The target is a hydrogenase maturation protease from a Rhodocyclaceae bacterium. Its binding site spans two helical stretches, with charged side chains around a largely nonpolar surface, and the neighboring loops.

Target sequence: MASRHVVCFGNELHGDDGFGAALHAALVRGRLPPDTRLFRSDAGSPGAIDCFDGCDEVVVVDVLSGYGPPGSVHTLASDAIAPEATAAHGAGVGRLLETVRCILRPQPRIRVVGVEAGRVDAFRPGLSPAVAASLPVALQAVMDCLRWNRRERP

Starting design, a 65-residue minibinder: MTEKEKLKKEIKKFLSKLDNPESRKIVKRFLKSLKDNPDISDDRFTFFVTTLLGYMKRRQKRLKQ

Predicted starting complex, target first:
Amino acid sequence: MASRHVVCFGNELHGDDGFGAALHAALVRGRLPPDTRLFRSDAGSPGAIDCFDGCDEVVVVDVLSGYGPPGSVHTLASDAIAPEATAAHGAGVGRLLETVRCILRPQPRIRVVGVEAGRVDAFRPGLSPAVAASLPVALQAVMDCLRWNRRERP
Amino acid sequence: MTEKEKLKKEIKKFLSKLDNPESRKIVKRFLKSLKDNPDISDDRFTFFVTTLLGYMKRRQKRLKQ
Repeated sequence: MASRHVVCFGNELHGDDGFGAALHAALVRGRLPPDTRLFRSDAGSPGAIDCFDGCDEVVVVDVLSGYGPPGSVHTLASDAIAPEATAAHGAGVGRLLETVRCILRPQPRIRVVGVEAGRVDAFRPGLSPAVAASLPVALQAVMDCLRWNRRERP
Repeated sequence: MTEKEKLKKEIKKFLSKLDNPESRKIVKRFLKSLKDNPDISDDRFTFFVTTLLGYMKRRQKRLKQ
């Protein structure tokens, strides 16, 4: 069985940037595959690279800009997010993922599950209706990336 | 001297002090990546260098135990 990390980015104080925190909460309440670890992290932190080290696979959860209508969920390769791209309210994961690809060996297999942000206005905490409605779809996308194969019922 | 040039000097000085071959390979890959991207923005460059140096220092501590 491969070691897996799910790393949820974002700050719940800034509108839809709280998506990663919301999905993290849903994942904590749910059932994860064996050998899966769940993290909260900050894309602007140089230390965030440690979440990618020592595992075989990483699923990144974050907001996106420019991939579709608000609330749309996308599963992307790590190099599909430009290093120069910023999130609507700060540094995006693109430059972190570039750094991971350069530094870490062996590299984990990385997939990004992102939701298109609606309003990322930092005047109000809380997810927009479109992004909030995406949580079940995004949760399923994360589970699909983990290749969760349910063999039994507790 | 530009901030990029100062940081590049710091990385090369750090590389000269490394005695672990695998750690030296990491830094050499990083230096090649910078050479291949001369137009990197200052913001990306600073993040990249800061992340590398922090990671390498934590790695060296683990290797010494």

Every structure and outcome here comes from computational prediction rather than measurement. Each mutant is made from, and compared with, the best design so far, called the template. Residues belong to the binder unless labelled as the target's.

## Mutant 1

Problem: Ile26, in helix 2, rests against target Ile103. What does I26F do?

Solution: I26F is predicted to be harmful, so the template stays. The ring meets target Cys102 and Arg105 instead of Ile103, and Arg29 loses its hydrogen bond to the backbone of target Cys102. The extra bulk may disturb the local fit.

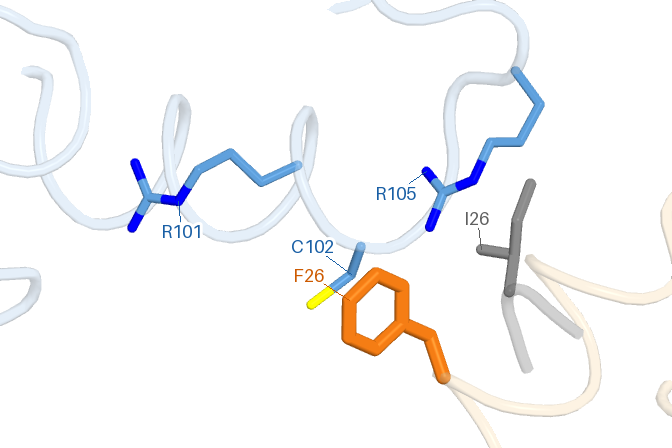
I26F near target Cys102 and Arg105, with the old binder overlaid on the new pose, the old side chain gray, the new orange and target residues blue. These views use one predicted model apiece and draw its polar contacts as dashes; a bond that most other predictions lack is treated as absent in the text.

## Mutant 2

Problem: In helix 3, Asp43 forms a salt bridge with target Arg95, and Thr50 touches target Pro46. How do D43H and T50E fare together?

Solution: The pair is predicted to be harmless but no improvement, and is not kept. His43 only grazes target Arg95, while Glu50 still meets target Pro46. Either the bridge is dispensable or the substitutions offset each other.

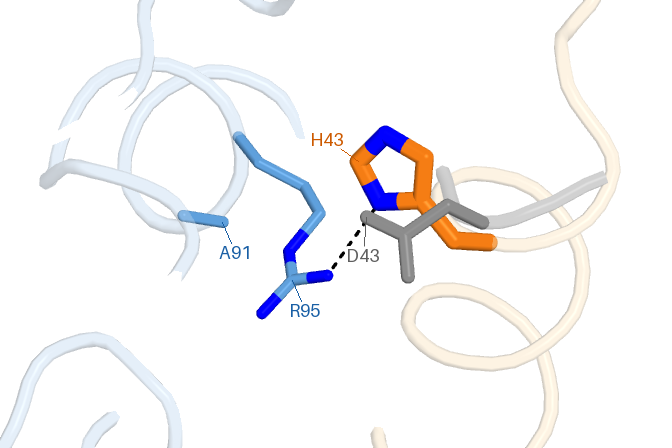
D43H beside target Ala91 and Arg95.

## Mutant 3

Problem: Phe30, in helix 2, lies against target Cys102. What follows from F30L with T50L?

Solution: The prediction is harmful, and both are dropped. Leu30 scarcely reaches target Cys102, while Leu50 maintains contact with target Pro46. Looser packing could be responsible, but neither substitution is tested alone.

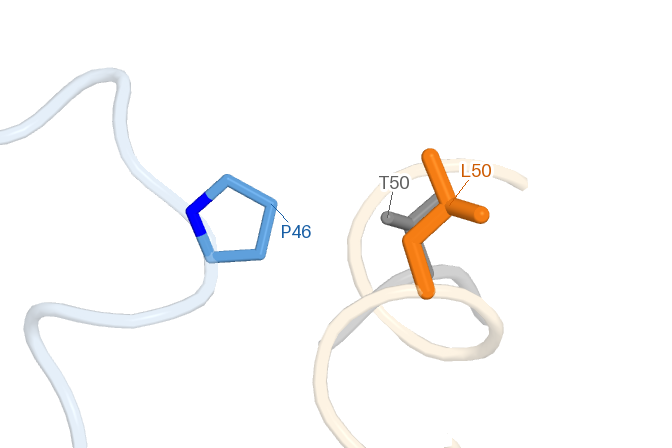
T50L beside target Pro46.

## Mutant 4

Problem: Arg58, in helix 3, pairs with target Asp50. What is the effect of R58I?

Solution: R58I is predicted to be very harmful and is set aside. Isoleucine touches target Asp50 but cannot balance its charge. Contacts shift elsewhere too, with Phe47 leaving target Gly44 and Ser45 and meeting target Ala43.

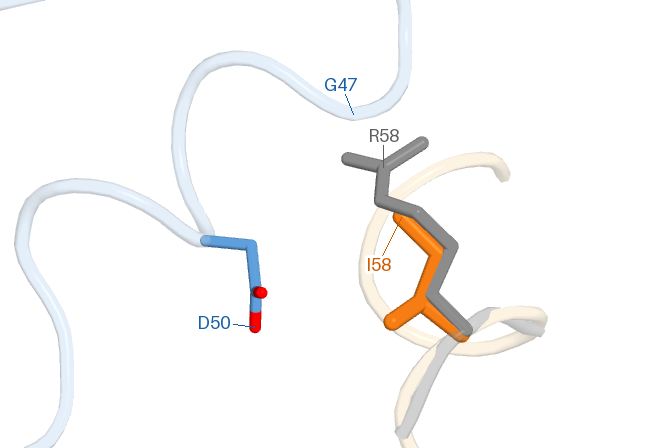
R58I near target Gly47 and Asp50, with the old binder overlaid on the new pose.

## Mutant 5

Problem: How does the longer, more flexible side chain of R58M behave?

Solution: It is predicted to be harmful, so Arg58 remains. Methionine only brushes target Pro46 and Asp50, and Phe47 loses target Gly44, Ser45 and Pro46. Both neutral replacements remove the salt bridge, suggesting that positive charge helps hold helix 3 in position.

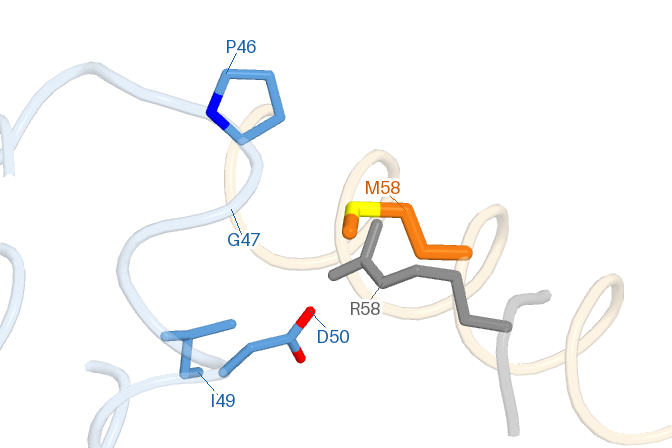
R58M near target Pro46, Ile49 and Asp50.

## Mutant 6

Problem: Arg44, in helix 3, touches target Pro83 and Glu84 and pairs with target Glu98. What about D43H with R44K?

Solution: This combination is predicted to be very harmful and is discarded. Lys44 keeps the salt bridge but trades target Pro83 and Glu84 for Arg95, which His43 hardly touches. Since D43H was tolerated in another pair, suspicion falls on lysine lacking arginine's broad, flat tip, though R44K is not isolated.

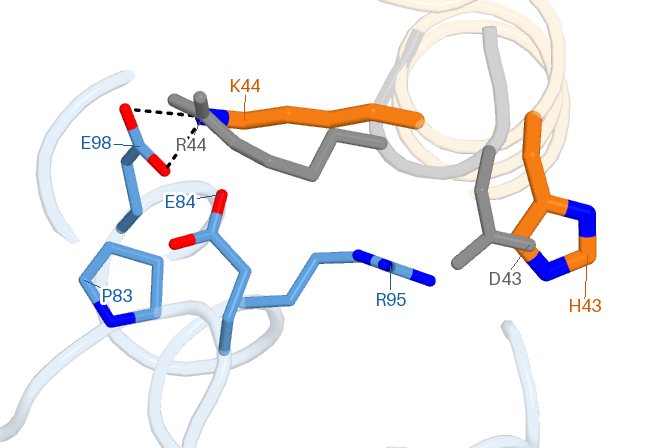
R44K and D43H with target Pro83, Glu84, Arg95 and Glu98.

## Mutant 7

Problem: Arg29, in helix 2, hydrogen-bonds to the backbone of target Cys102 and Ile103. Tyr55, in helix 3, contacts target Ile49, Ile103 and Leu104 and hydrogen-bonds to target Asp53. What do R29L and Y55G do?

Solution: They are predicted to be very harmful, and neither is kept. The binder has no reliable placement, so new contacts cannot be read. In principle, leucine's side chain cannot hydrogen-bond, and glycine both removes the ring and tends to destabilize helices.

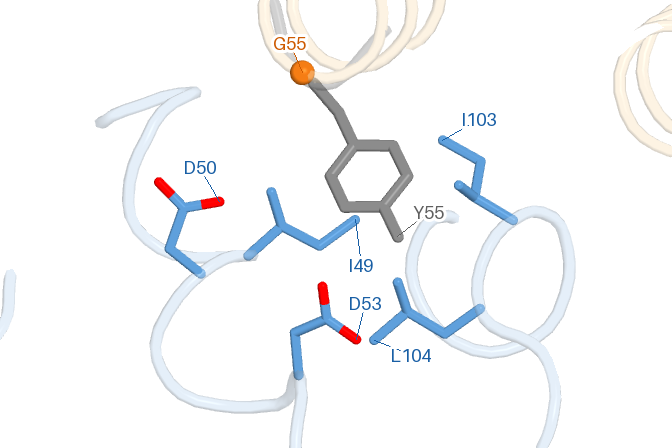
Y55G near target Ile49, Asp53, Ile103 and Leu104, with the mutant overlaid on the template's pose.

## Mutant 8

Problem: Phe47, in helix 3, nestles among target Gly44, Ser45, Pro46, Arg95 and Leu96. How does R44Q with F47I turn out?

Solution: A very harmful effect is predicted, leaving the template unchanged. The docking is too uncertain to interpret. Glutamine cannot form a salt bridge with target Glu98, and isoleucine lacks the ring's reach, so either could contribute.

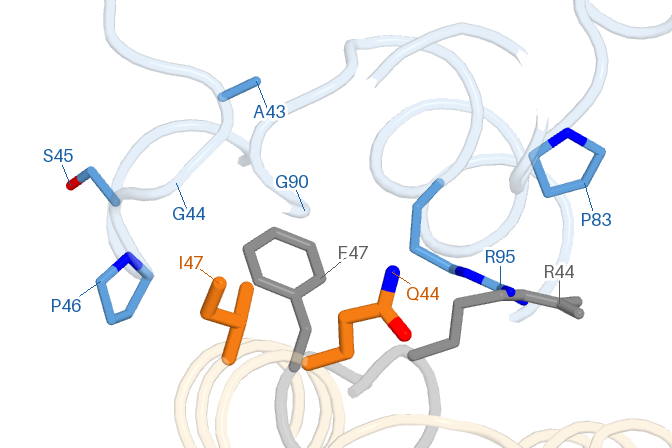
F47I and R44Q with target Gly44, Pro46, Pro83 and Arg95.

## Mutant 9

Problem: What happens when F30R puts a charge opposite target Cys102?

Solution: F30R is predicted to be very harmful and is dropped. No dependable binding arrangement emerges. A long, positive side chain plausibly suits neither this nonpolar spot nor nearby target Arg105.

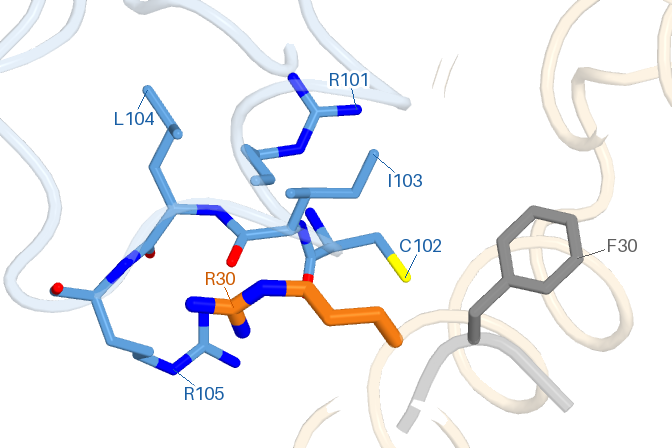
F30R near target Cys102, Ile103 and Arg105, with the mutant overlaid on the template's pose.

## Mutant 10

Problem: What does a small, branched side chain do there, in F30V?

Solution: F30V is predicted to be very helpful and becomes the template. Valine retains contact with target Cys102. Phe47 gains target Thr99 as Thr51 loses it, and Phe48 gains target Glu98 and Ile103. A compact nonpolar residue may let neighboring helix 3 settle more snugly.

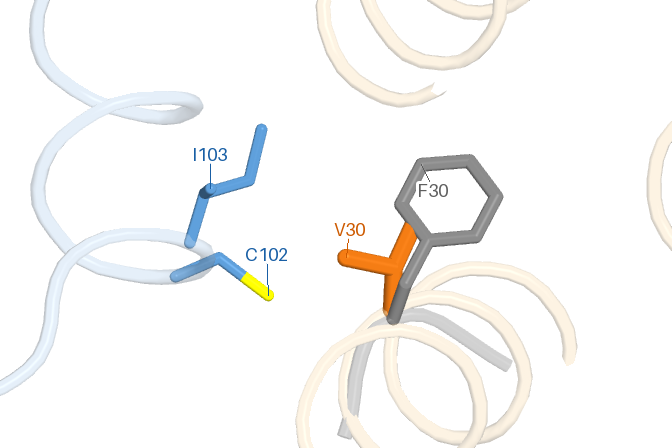
F30V beside target Cys102 and Ile103.

## Mutant 11

Problem: With Val30 in place, how do R29Y and F47Y fare?

Solution: Together they are predicted to be very harmful, and the template stands. Tyr29 touches target Cys102 but lacks arginine's backbone hydrogen bonds. Tyr47 gains one to the backbone of target Ala43, yet loses target Gly44, Ser45, Pro46 and Thr99. One new bond apparently cannot repay these combined losses.

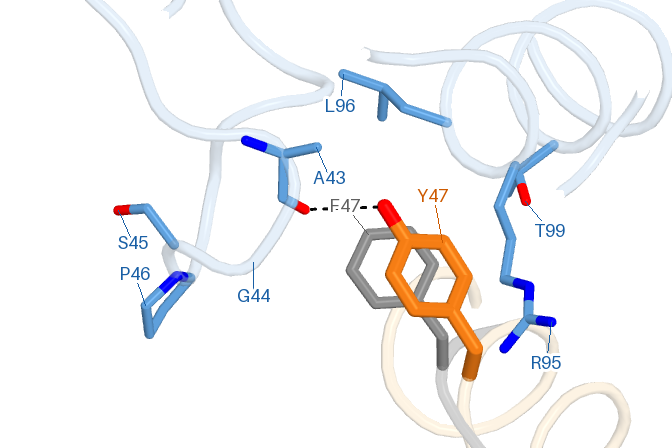
F47Y with target Ala43, Pro46, Arg95 and Leu96.

## Mutant 12

Problem: Phe48, in helix 3, covers target Glu98, Thr99, Cys102 and Ile103. What comes of F48I with T50E?

Solution: The pair is predicted to be helpful, and both enter the template. Ile48 touches only target Thr99, and Glu50 just skims target Pro46. Val30 now reaches target Ile103, Thr51 regains target Thr99, and Asp43 packs against target Arg95, although Ile26, Arg29 and Arg44 each lose a contact. Less bulk may let neighbors fit better, but neither substitution can take sole credit.

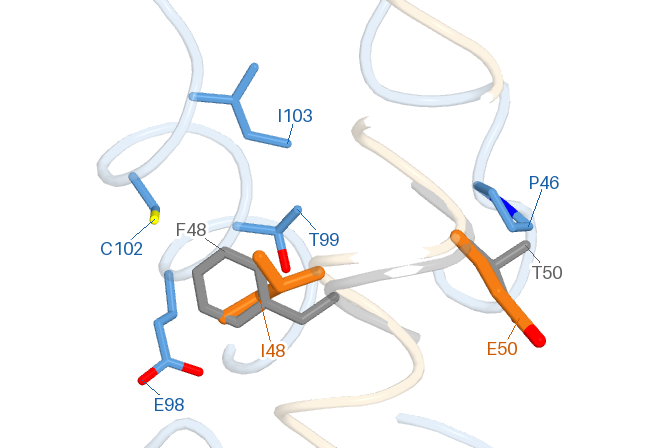
F48I and T50E with target Pro46, Thr99, Cys102 and Ile103.

## Mutant 13

Problem: V30I and F47L both preserve nonpolar character. What is their joint effect?

Solution: It is predicted to be very harmful, so neither is retained. The binder cannot be placed with confidence. Isoleucine may crowd target Cys102 and Ile103, or leucine may underfill the ring's niche beside target Pro46.

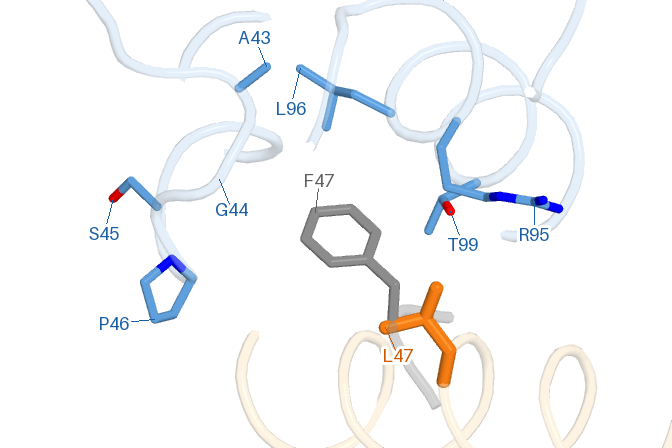
F47L with target Pro46, Arg95, Leu96 and Thr99.

## Mutant 14

Problem: What results from shortening two side chains with R29A and E50A?

Solution: The result is predicted to be harmful, and both are left behind. Neither alanine holds a lasting target contact, and Val30 loses target Cys102. Glu50 made little contact anyway, so losing Arg29's hydrogen bond to the backbone of target Ile103 seems the likelier cause.

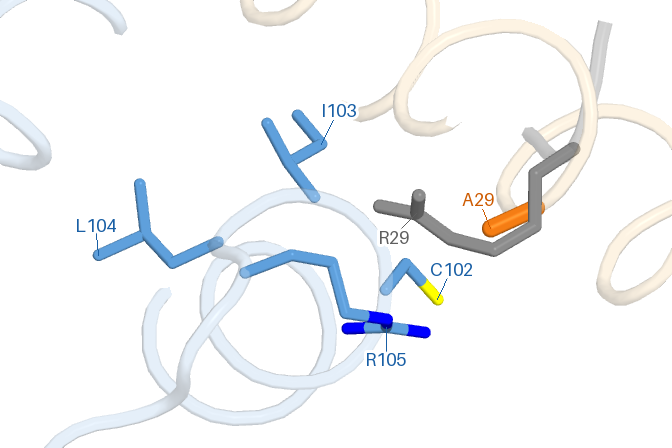
R29A near target Cys102, Ile103 and Arg105.

## Mutant 15

Problem: What does F47R do on its own?

Solution: F47R is predicted to be harmful, so Phe47 stays. Arginine retains target Arg95 and Thr99 but loses target Gly44, Ser45, Pro46 and Leu96. It probably fills the niche less well than a ring, and it brings positive charge beside target Arg95.

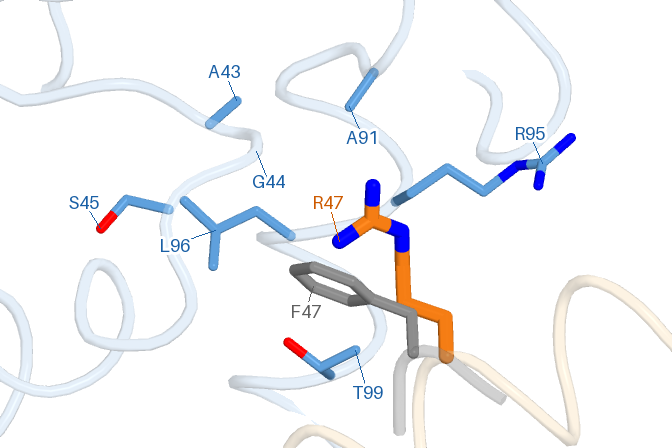
F47R with target Gly44, Arg95, Leu96 and Thr99.

## Mutant 16

Problem: Lys25 sits in helix 2. How does K25A compare?

Solution: K25A is predicted to be harmless, with no gain to carry forward. Neither side chain touches the target consistently, which probably explains the tie.

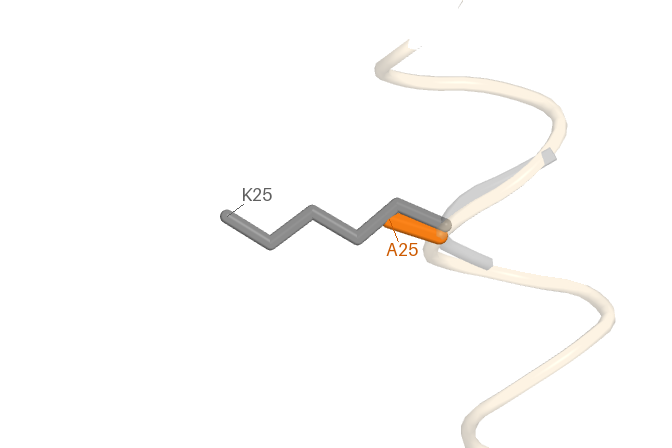
K25A, with no target residue close enough to draw.

## Mutant 17

Problem: D43E lengthens the acid facing target Arg95. What is the outcome?

Solution: The substitution is predicted to be harmless, and the template keeps Asp43. Both acids pack against target Arg95 and form the salt bridge, so this position seems to tolerate either length.

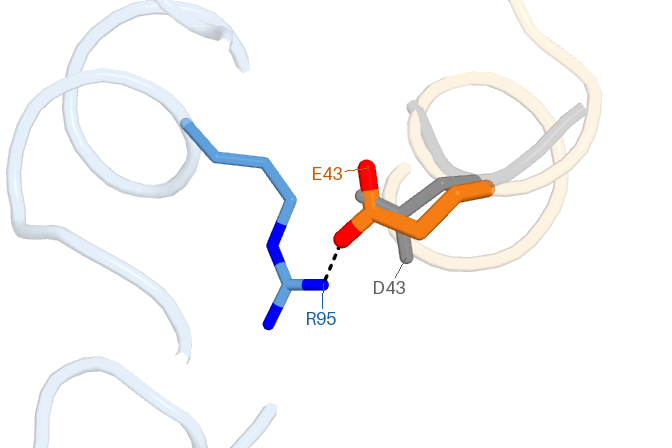
D43E beside target Arg95.

## Mutant 18

Problem: What happens when Y55L replaces the ring with an aliphatic side chain?

Solution: Y55L is predicted to be harmful and is not adopted. Leucine only grazes tyrosine's former partners and cannot hydrogen-bond to target Asp53, whose salt bridge passes from Arg62 to Arg59. This part-polar, part-nonpolar patch seems to suit a ring tipped with a hydroxyl.

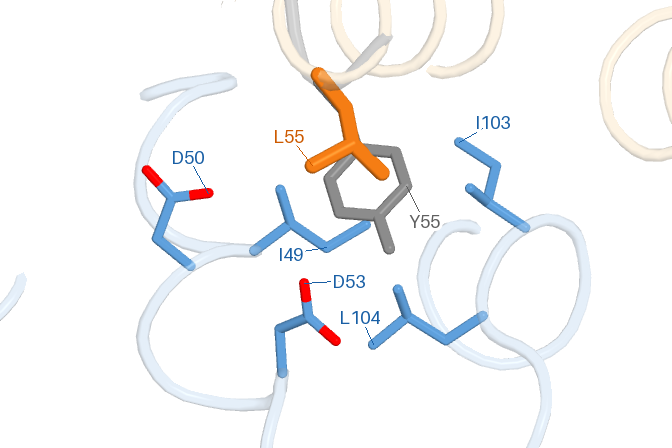
Y55L with target Ile49, Asp53, Ile103 and Leu104.

## Mutant 19

Problem: Arg29 lies near the like-charged target Arg105, and Ile48 rests on target Thr99. How do R29E and I48N fare?

Solution: They are predicted to be very harmful and are dropped. Glu29 loses the backbone hydrogen bond and forms no salt bridge, hardly reaching target Arg105. Asn48 swaps packing for a hydrogen bond to target Thr99. Neither apparent match seems to repay what is lost, though their effects cannot be separated.

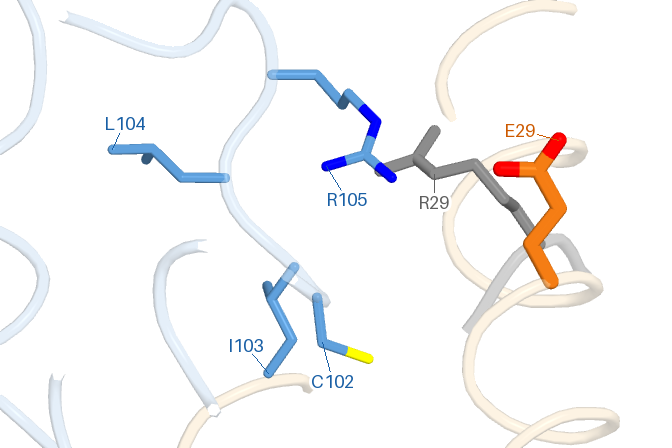
R29E near target Ile103 and Arg105.

## What the target wants

The best design is mutant 12, carrying F30V, F48I and T50E. It is predicted to bind far better than the starting design, with a confidently modelled interface.

Final sequence: MTEKEKLKKEIKKFLSKLDNPESRKIVKRVLKSLKDNPDISDDRFTFIVETLLGYMKRRQKRLKQ

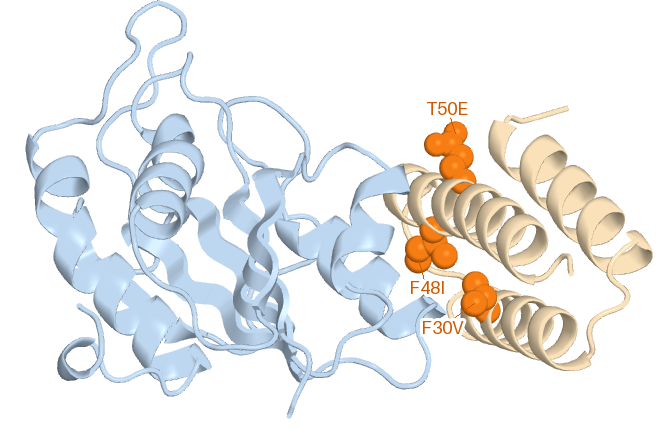
The final complex, with the target pale blue, the binder pale orange and side chains that differ from the start as orange spheres.

The predictions favor a close-fitting, largely nonpolar center. Compact Val30 suits target Cys102 and Ile103, and Phe47 fills the niche between target Pro46, Arg95 and Leu96. Ile48, introduced together with Glu50, rests on target Thr99, while Thr51 and Leu52, never varied, pack against target Ile103. Tyr55 supplies both a ring for target Ile49, Ile103 and Leu104 and a hydroxyl for target Asp53.

Around this center, they favor arginines: Arg58 for target Asp50 and, on evidence from paired substitutions, Arg44 for target Glu98 and Arg29 for the backbone of target Ile103. The untested Arg62 pairs with target Asp53. Position 43 accepts either acid, and position 25 tolerates alanine.

The predictions discourage a ring at position 26, bulk or charge at 30, replacing the rings at 47 or 55, and neutralizing 58. They also caution against trading an established contact for a charge pair or hydrogen bond that merely looks promising.